Target, YdhG-like domain-containing protein from Bacteroidota: MKKPADTNIYIASFPDDIRIMLEELRHTIIQAAPHATEIISYGMPAYKQHGVLVYFAAQSKHIGFYPGAKAIEVFANELTPYDTSKGTIRFCIDAPLPLELVTRITQFRVKDDQALFELKKAKKSKK

Starting minibinder: MSYHKFKLYKKDDVSIWLILTKYEDGTYDLRVYYVRGNNVSLIFDKKGLSEDQAVKVIRKIRKLIKRNPGVIYNFDKFKRKFEELKIKR

All structures and binding effects described here were predicted by computation, and none was measured.

## Variant 1

With Lys5 to Ser and Asn38 to Ser, the binder was predicted to hold the target far less firmly than the starting sequence. Lys5 had formed a salt bridge with target Asp17, touched Met21 and hydrogen-bonded to the Ile93 backbone, while Asn38 had rested on target Ala12. The variant could not be placed reliably, so neither replacement could be singled out, and both were dropped.

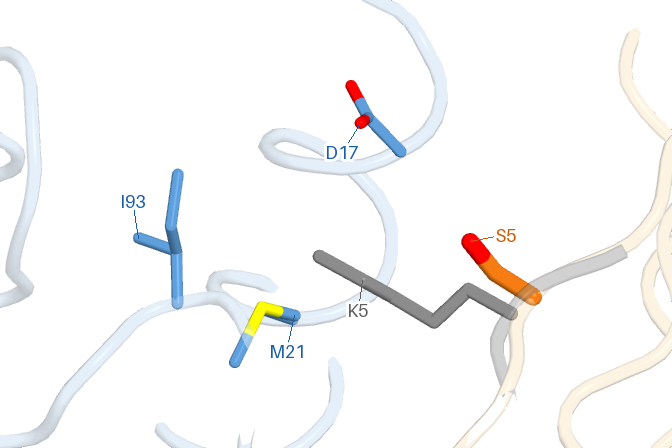
Binder Lys5 to Ser, with the old side chain gray, the new one orange and target Asp17, Met21 and Ile93 blue. Throughout, dashed lines are the polar contacts of just the one model drawn; the text counts only contacts that most of the models share.

## Variant 2

Predicted binding after Val35 to Ile was far better than that of the parent sequence. On the binder's third strand, isoleucine kept valine's contact with target Ile20 and also reached Asp16. Binder Trp17 gained a hydrogen bond to that aspartate, although Lys5 lost touch with target Met21. The extra carbon probably improved the fit against the target helix. Ile35 was carried forward.

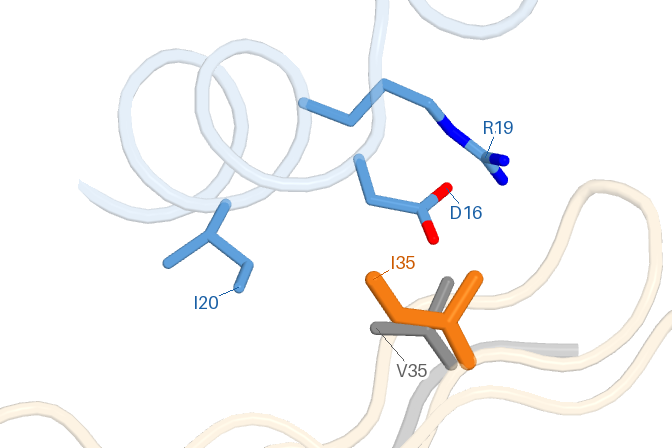
Binder Val35 to Ile beside target Asp16, Arg19 and Ile20.

## Variant 3

The Tyr3 to Val variant was computed to be a greatly impaired binder. On the first strand, tyrosine had lain across target loop residues Asp94, Ala95 and Pro96, whereas valine reached only Pro96. Binder Lys5 also lost its salt bridge to target Asp17. Valine was probably too short to support this edge of the interface, and it was not kept.

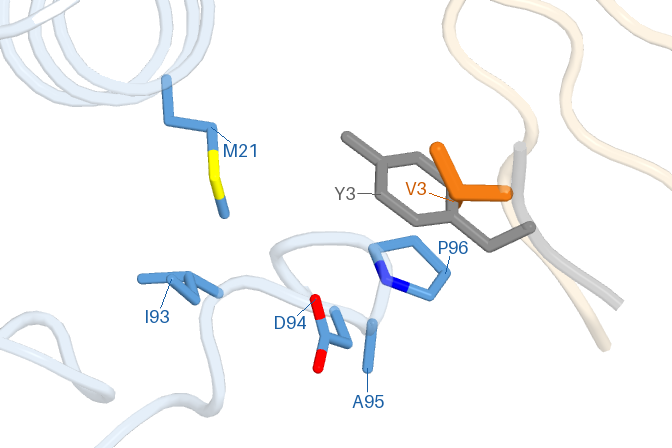
Binder Tyr3 to Val beside target Asp94, Ala95 and Pro96.

## Variant 4

After Tyr3 to Leu and Ile19 to Phe, predicted affinity improved. Leu3 retained target Ala95 and Pro96 but gave up Asp94. On the binder's second strand, Ile19 had only grazed target Ile20, while Phe19 lay against Asp17, Ile20 and Met21. The larger ring plausibly buried more of the helix surface, though its contribution was not isolated. Both replacements entered the parent sequence.

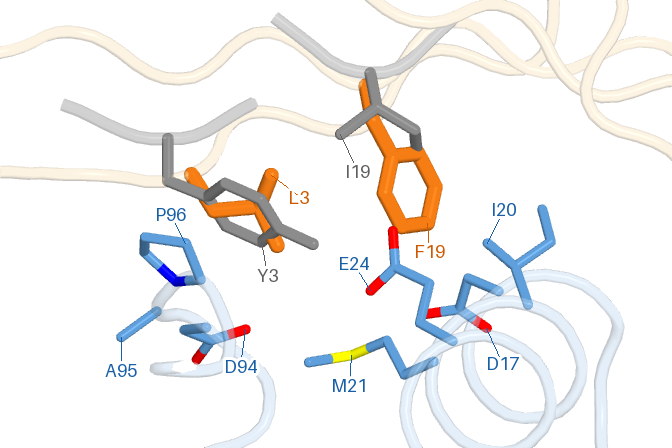
Binder Tyr3 to Leu and Ile19 to Phe with target Asp17, Ile20, Met21, Ala95 and Pro96.

## Variant 5

Carrying Arg31 to Leu, the binder formed a modelled interaction that roughly matched that of the parent sequence. This third-strand position lost its salt bridge to target Glu24, and leucine found no lasting contact. The bridge apparently added little, as can happen when water competes for charged groups. The parent sequence kept Arg31.

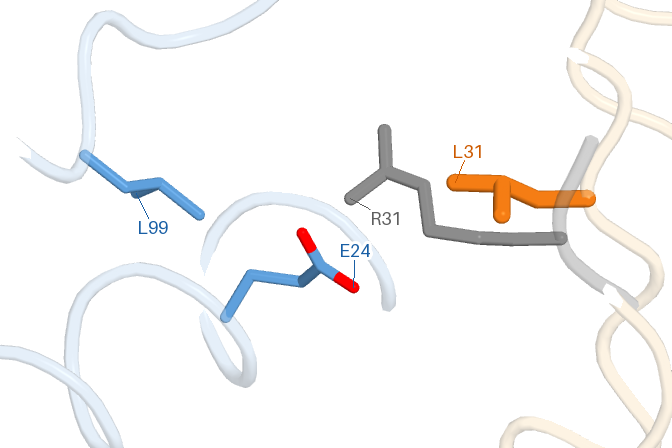
Binder Arg31 to Leu near target Glu24 and Leu99.

## Variant 6

With Met1 to Lys, Ser15 to Leu, Tyr33 to Phe and Val40 to Leu, the binder was expected to hold the target much less firmly. Met1 had contacted target Pro96, and Val40 target Ile20 and Glu23. The replacements also removed the hydroxyls of Ser15 and Tyr33, which had hydrogen-bonded to target Asp16 and Glu24, respectively. Those losses may have mattered, but no dependable complex emerged to show it. None was retained.

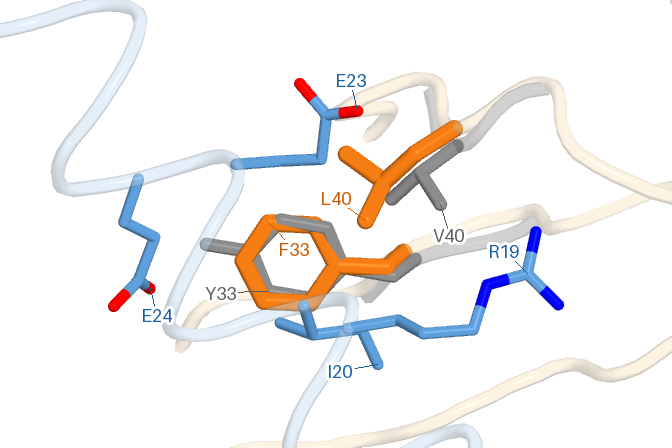
Binder Val40 to Leu and Tyr33 to Phe, overlaid on the parent pose, with target Ile20, Glu23 and Glu24.

## Variant 7

Computed binding after Arg31 to Tyr and Tyr33 to Ile was far worse than that of the parent sequence, and the pair was discarded. The variant's position on the target was uncertain. Tyr33, on the third strand, had covered target Ile20 and hydrogen-bonded to Glu24. Because the Arg31 salt bridge had seemed dispensable, losing Tyr33 was the likelier cause, although a poor fit of Tyr31 remained possible.

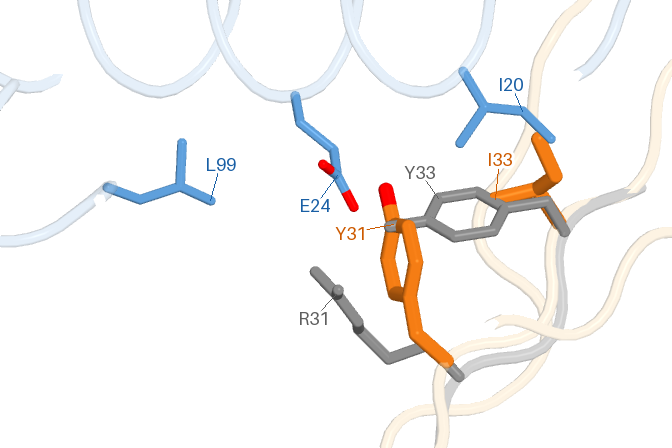
Binder Tyr33 to Ile and Arg31 to Tyr, overlaid on the parent pose, with target Ile20, Glu24 and Leu99.

## Variant 8

The Gly37 to Ala variant was predicted to be a roughly equivalent binder. This loop residue hydrogen-bonded to target Arg19 through its backbone, and the bond survived the added methyl group. Gly37 stayed in the parent sequence.

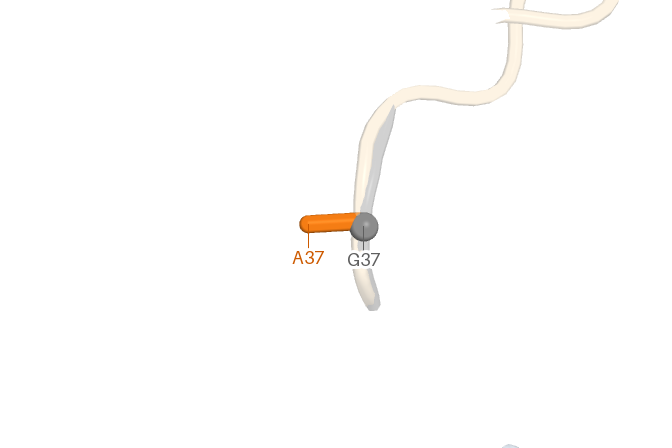
Binder Gly37 to Ala, with no target residue near enough to draw.

## Variant 9

After Ser15 to Thr, Arg31 to Tyr, Tyr33 to Phe and Val40 to Thr, modelled affinity was sharply reduced. Thr15 preserved the hydrogen bond to target Asp16, but neither Tyr31 nor Phe33 engaged target Glu24. Phe33 and Thr40 still met target Ile20, with Thr40 losing Glu23. Binder Trp17 also lost its hydrogen bond to target Asp16, and Phe19 its contact with target Met21. Accumulated losses along the helix probably explained the decline, and the variant was set aside.

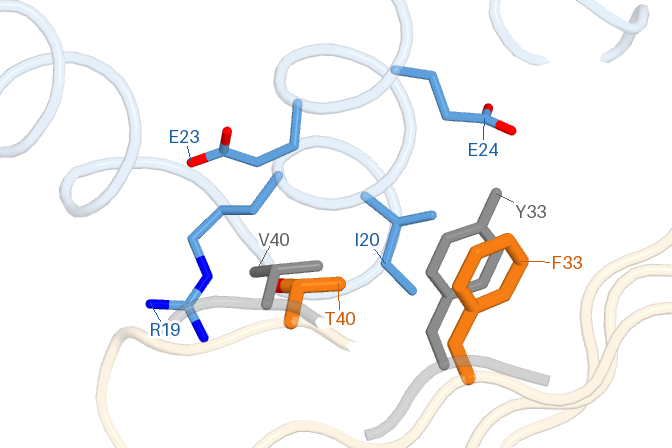
Binder Tyr33 to Phe and Val40 to Thr beside target Ile20, Glu23 and Glu24.

## Variant 10

Carrying Leu3 to Thr, Phe19 to Tyr, Gly37 to Arg and Asn38 to Gln, the binder formed a predicted interaction far weaker than that of the parent sequence. No reliable binding arrangement was found. Leu3 had sat against target Ala95 and Pro96, and Phe19 against target Asp17, Ile20 and Met21. Hydroxyls may have been costly on these largely nonpolar surfaces, but the loop replacements near target Arg19 could also have contributed. All were dropped.

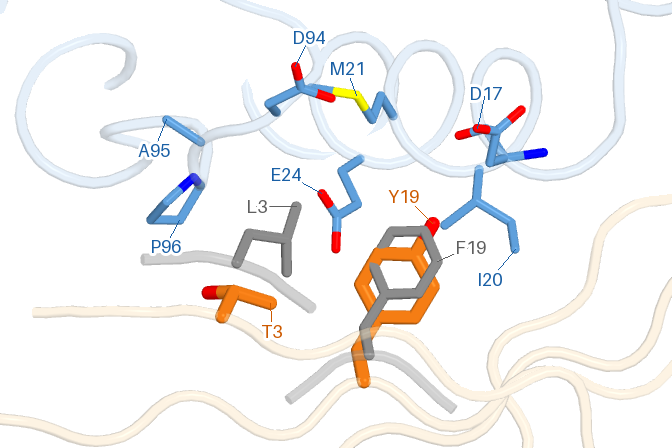
Binder Phe19 to Tyr and Leu3 to Thr with target Ile20, Met21, Ala95 and Pro96.

## Variant 11

With Ile35 to Asp, the binder was computed to hold the target far less firmly. Aspartate gained a salt bridge to target Arg19, but gave up isoleucine's packing against Asp16 and Ile20 and put a negative charge beside Asp16. Binder Ser15 and Trp17 both lost their hydrogen bonds to that residue. Repulsion and lost packing apparently outweighed the new bridge, so Ile35 remained.

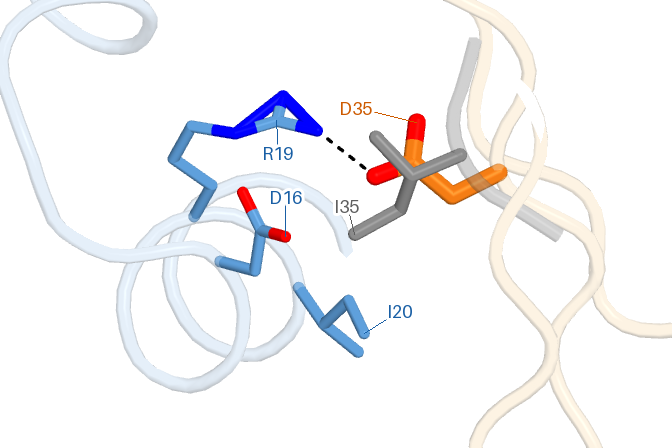
Binder Ile35 to Asp beside target Asp16, Arg19 and Ile20.

## Variant 12

Expected binding after Trp17 to Lys and Arg31 to Asn was much worse than that of the parent sequence, which was retained. Trp17, on the second strand, had spread over target Asp16, Asp17 and Ile20, and Arg31 had paired with target Glu24. Lysine suited the acidic patch in charge but probably could not substitute for the broad indole ring. With no trustworthy complex and both positions changed, this explanation stayed tentative.

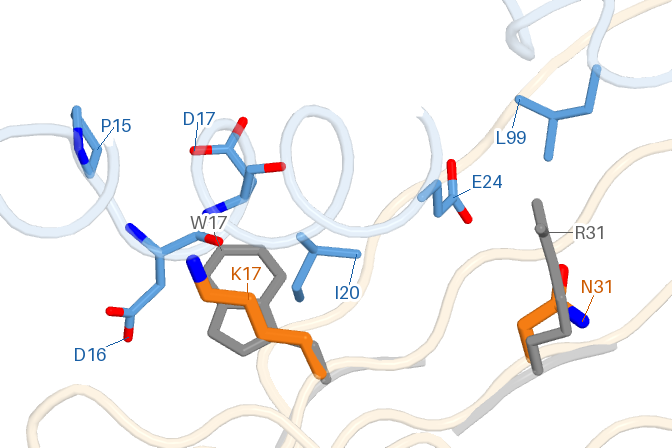
Binder Trp17 to Lys and Arg31 to Asn, overlaid on the parent pose, with target Asp16, Asp17, Ile20 and Glu24.

## Variant 13

The Asn39 to Thr variant was modelled as an approximately equivalent binder. Either residue at this fourth-strand position only brushed target Arg19, which suggested a peripheral role. The replacement was not adopted.

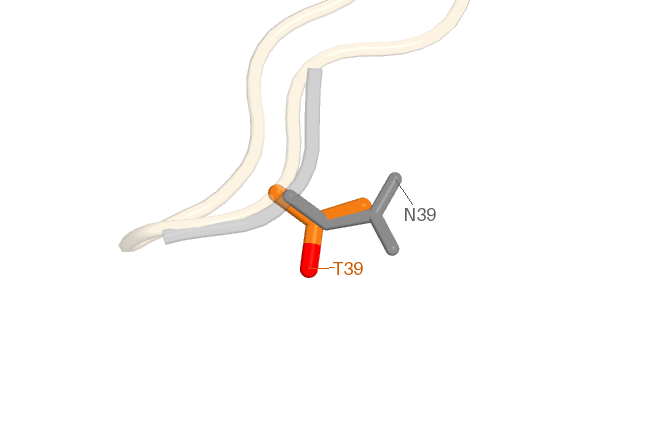
Binder Asn39 to Thr, with no target residue close enough to show.

## Variant 14

After Ile35 to Asn, predicted affinity was reduced. Asparagine still met target Ile20 but no longer Asp16, and binder Trp17 lost its hydrogen bond to that aspartate. The penalty was milder than with Asp35, consistent with a neutral side chain sacrificing some packing without adding repulsion. Ile35 was kept.

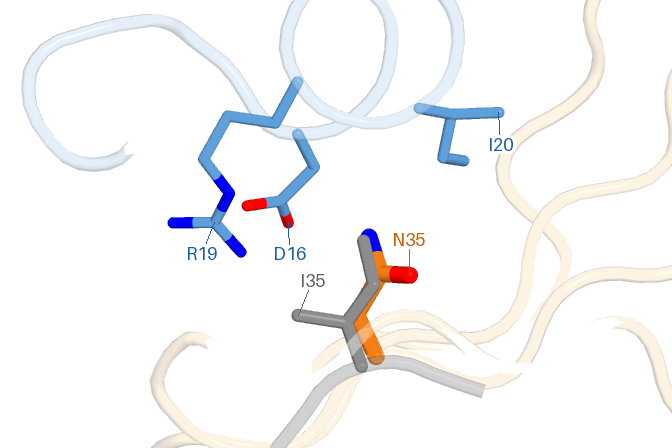
Binder Ile35 to Asn beside target Asp16, Arg19 and Ile20.

## Variant 15

Carrying Lys5 to Tyr, Ser15 to Arg, Thr21 to Phe and Gly37 to Asp, the binder formed a computed interaction much weaker than that of the parent sequence. The original residues had engaged target Asp17, Asp16, Pro96 and Arg19, respectively. Tyrosine could not reproduce the Lys5 salt bridge, and the larger side chains may have crowded the interface, but the variant's placement was too uncertain to tell. Nothing was carried forward.

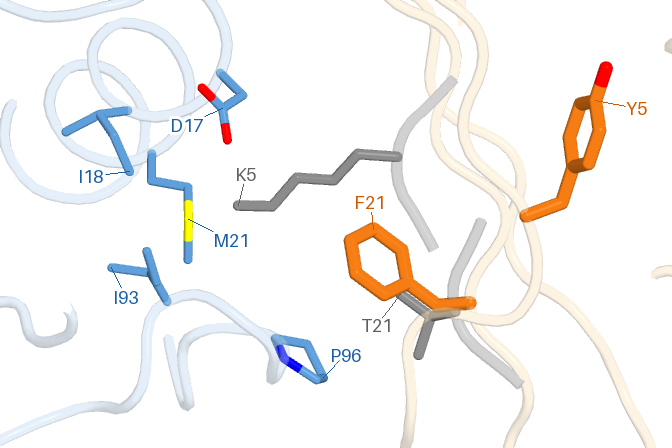
Binder Lys5 to Tyr and Thr21 to Phe, overlaid on the parent pose, with target Asp17, Met21, Ile93 and Pro96.

## Variant 16

With Leu3 to Tyr, Ser15 to Tyr, Asn39 to Asp and Val40 to Phe, the binder was predicted to hold the target less firmly. Among the gains, Tyr3 reached target Asp94, Phe40 added target Glu24 and His27, and binder Lys7 formed a salt bridge with target Asp16.

However, binder positions 15 and 17 lost their hydrogen bonds to target Asp16, Phe19 left target Asp17, and Tyr33 left target Ile20. Asp39 made no stable contact. New contacts at the edges seemingly failed to repay losses at the centre, and the variant was dropped.

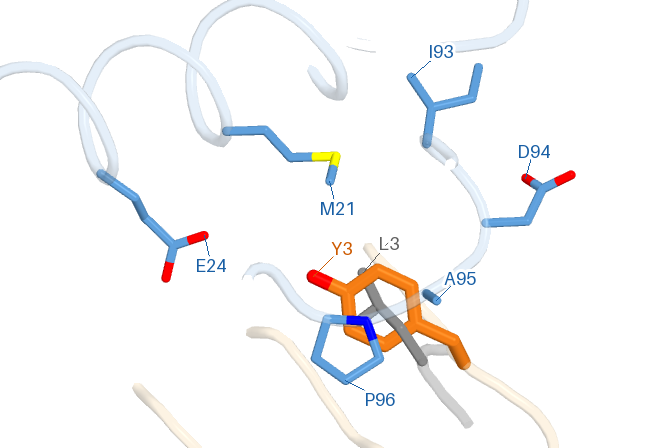
Binder Leu3 to Tyr beside target Asp94, Ala95 and Pro96.

## Variant 17

Modelled binding after Met1 to Ser, Asn38 to Tyr, Ile61 to Val and Phe82 to Ile was better than that of the parent sequence. Loop residue Asn38 had only skimmed target Ala12 and Arg19, whereas Tyr38 lay against Asn8, Ile9 and Ala12. Ser1 kept just a trace of the contact with target Pro96, and Leu3 gained target Met21. Binder helix positions 61 and 82 made no lasting target contact before or after. The added surface of Tyr38 was a plausible cause, though it was not tested alone. All four replacements were carried forward.

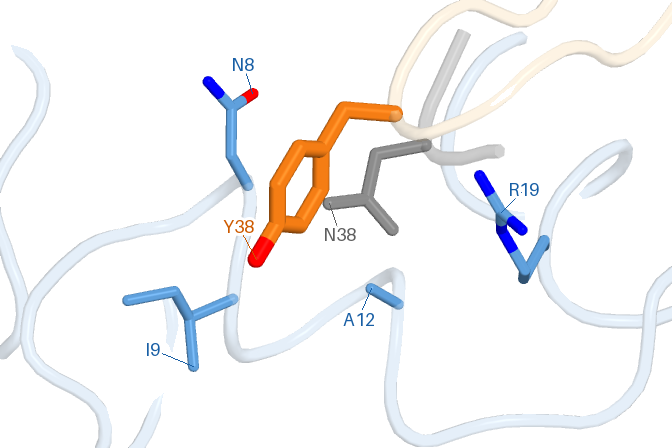
Binder Asn38 to Tyr with target Asn8, Ile9, Ala12 and Arg19.

## Variant 18

The Leu3 to Phe variant was predicted to bind about as well as the parent sequence. Phenylalanine kept target Ala95 and Pro96 and exchanged Met21 for Asp94, while binder Thr21 lost target Pro96. These shifts appeared to balance, and Leu3 stayed.

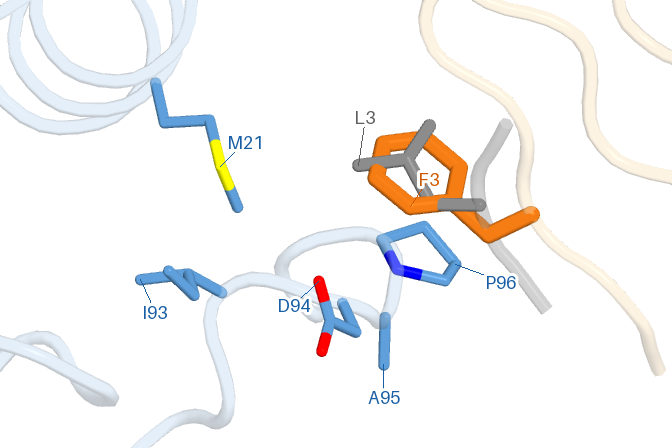
Binder Leu3 to Phe beside target Met21, Asp94, Ala95 and Pro96.

## Variant 19

After Lys5 to Glu, Phe19 to Tyr, Arg31 to His and Val40 to Leu, computed affinity fell steeply. Glu5 reversed the charge facing target Asp17, and Tyr19 added a hydroxyl where phenylalanine had met target Ile20 and Met21. Arg31 and Val40 had contacted the same target helix. Repulsion was a reasonable suspect, but no credible complex was available to separate the effects. The parent sequence was retained.

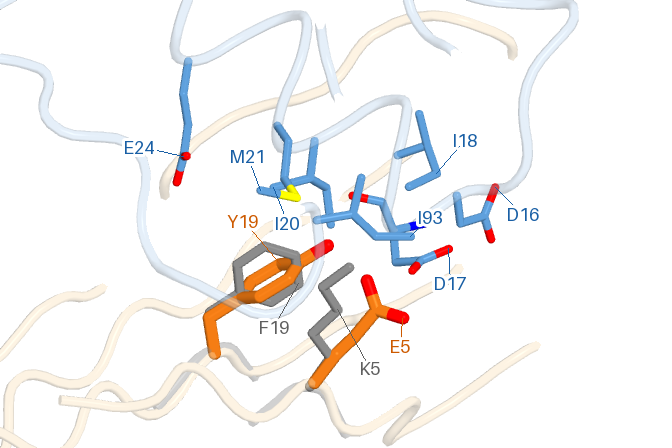
Binder Phe19 to Tyr and Lys5 to Glu, overlaid on the parent pose, with target Asp17, Ile20, Met21 and Ile93.

## Final design

Variant 17 was the best overall, with a confidently modelled interface and far better predicted binding than the starting sequence. It carried Met1 to Ser, Tyr3 to Leu, Ile19 to Phe, Val35 to Ile, Asn38 to Tyr, Ile61 to Val and Phe82 to Ile.

Final sequence: SSLHKFKLYKKDDVSIWLFLTKYEDGTYDLRVYYIRGYNVSLIFDKKGLSEDQAVKVIRKVRKLIKRNPGVIYNFDKFKRKIEELKIKR

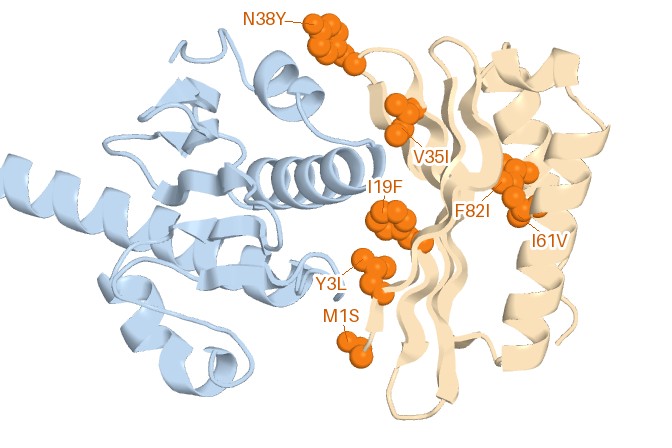
The whole final complex, with the target pale blue, the binder pale orange and side chains that differ from the start as orange spheres.

## What the predictions favored

The predictions favored a binder sheet that covered target Ile20 and its helical neighbours with large hydrophobic or aromatic side chains: Trp17, Phe19, Tyr33 and Ile35, flanked by Val40. The evidence was clearest at binder position 35, where isoleucine outperformed valine, asparagine and aspartate. Binder position 3 suited leucine or an aromatic ring, long enough to reach target Ala95 as well as Pro96. Tyr38 extended the interface to target Asn8, Ile9 and Ala12.

The favored designs also kept polar links from binder Lys5 to target Asp17 and the Ile93 backbone, from Ser15 and Trp17 to target Asp16, and from Tyr33 to target Glu24, although these binder residues were only ever replaced in combinations. Binder positions 31, 37 and 39 tolerated the single replacements tried, without benefit.

The predictions argued most directly against shortening binder position 3 to valine and against a polar or, especially, acidic residue at position 35. Less directly, they discouraged replacing Lys5, Trp17 or Tyr33, adding a hydroxyl to Phe19, or gaining outer contacts at the expense of those around target Asp16 and Ile20.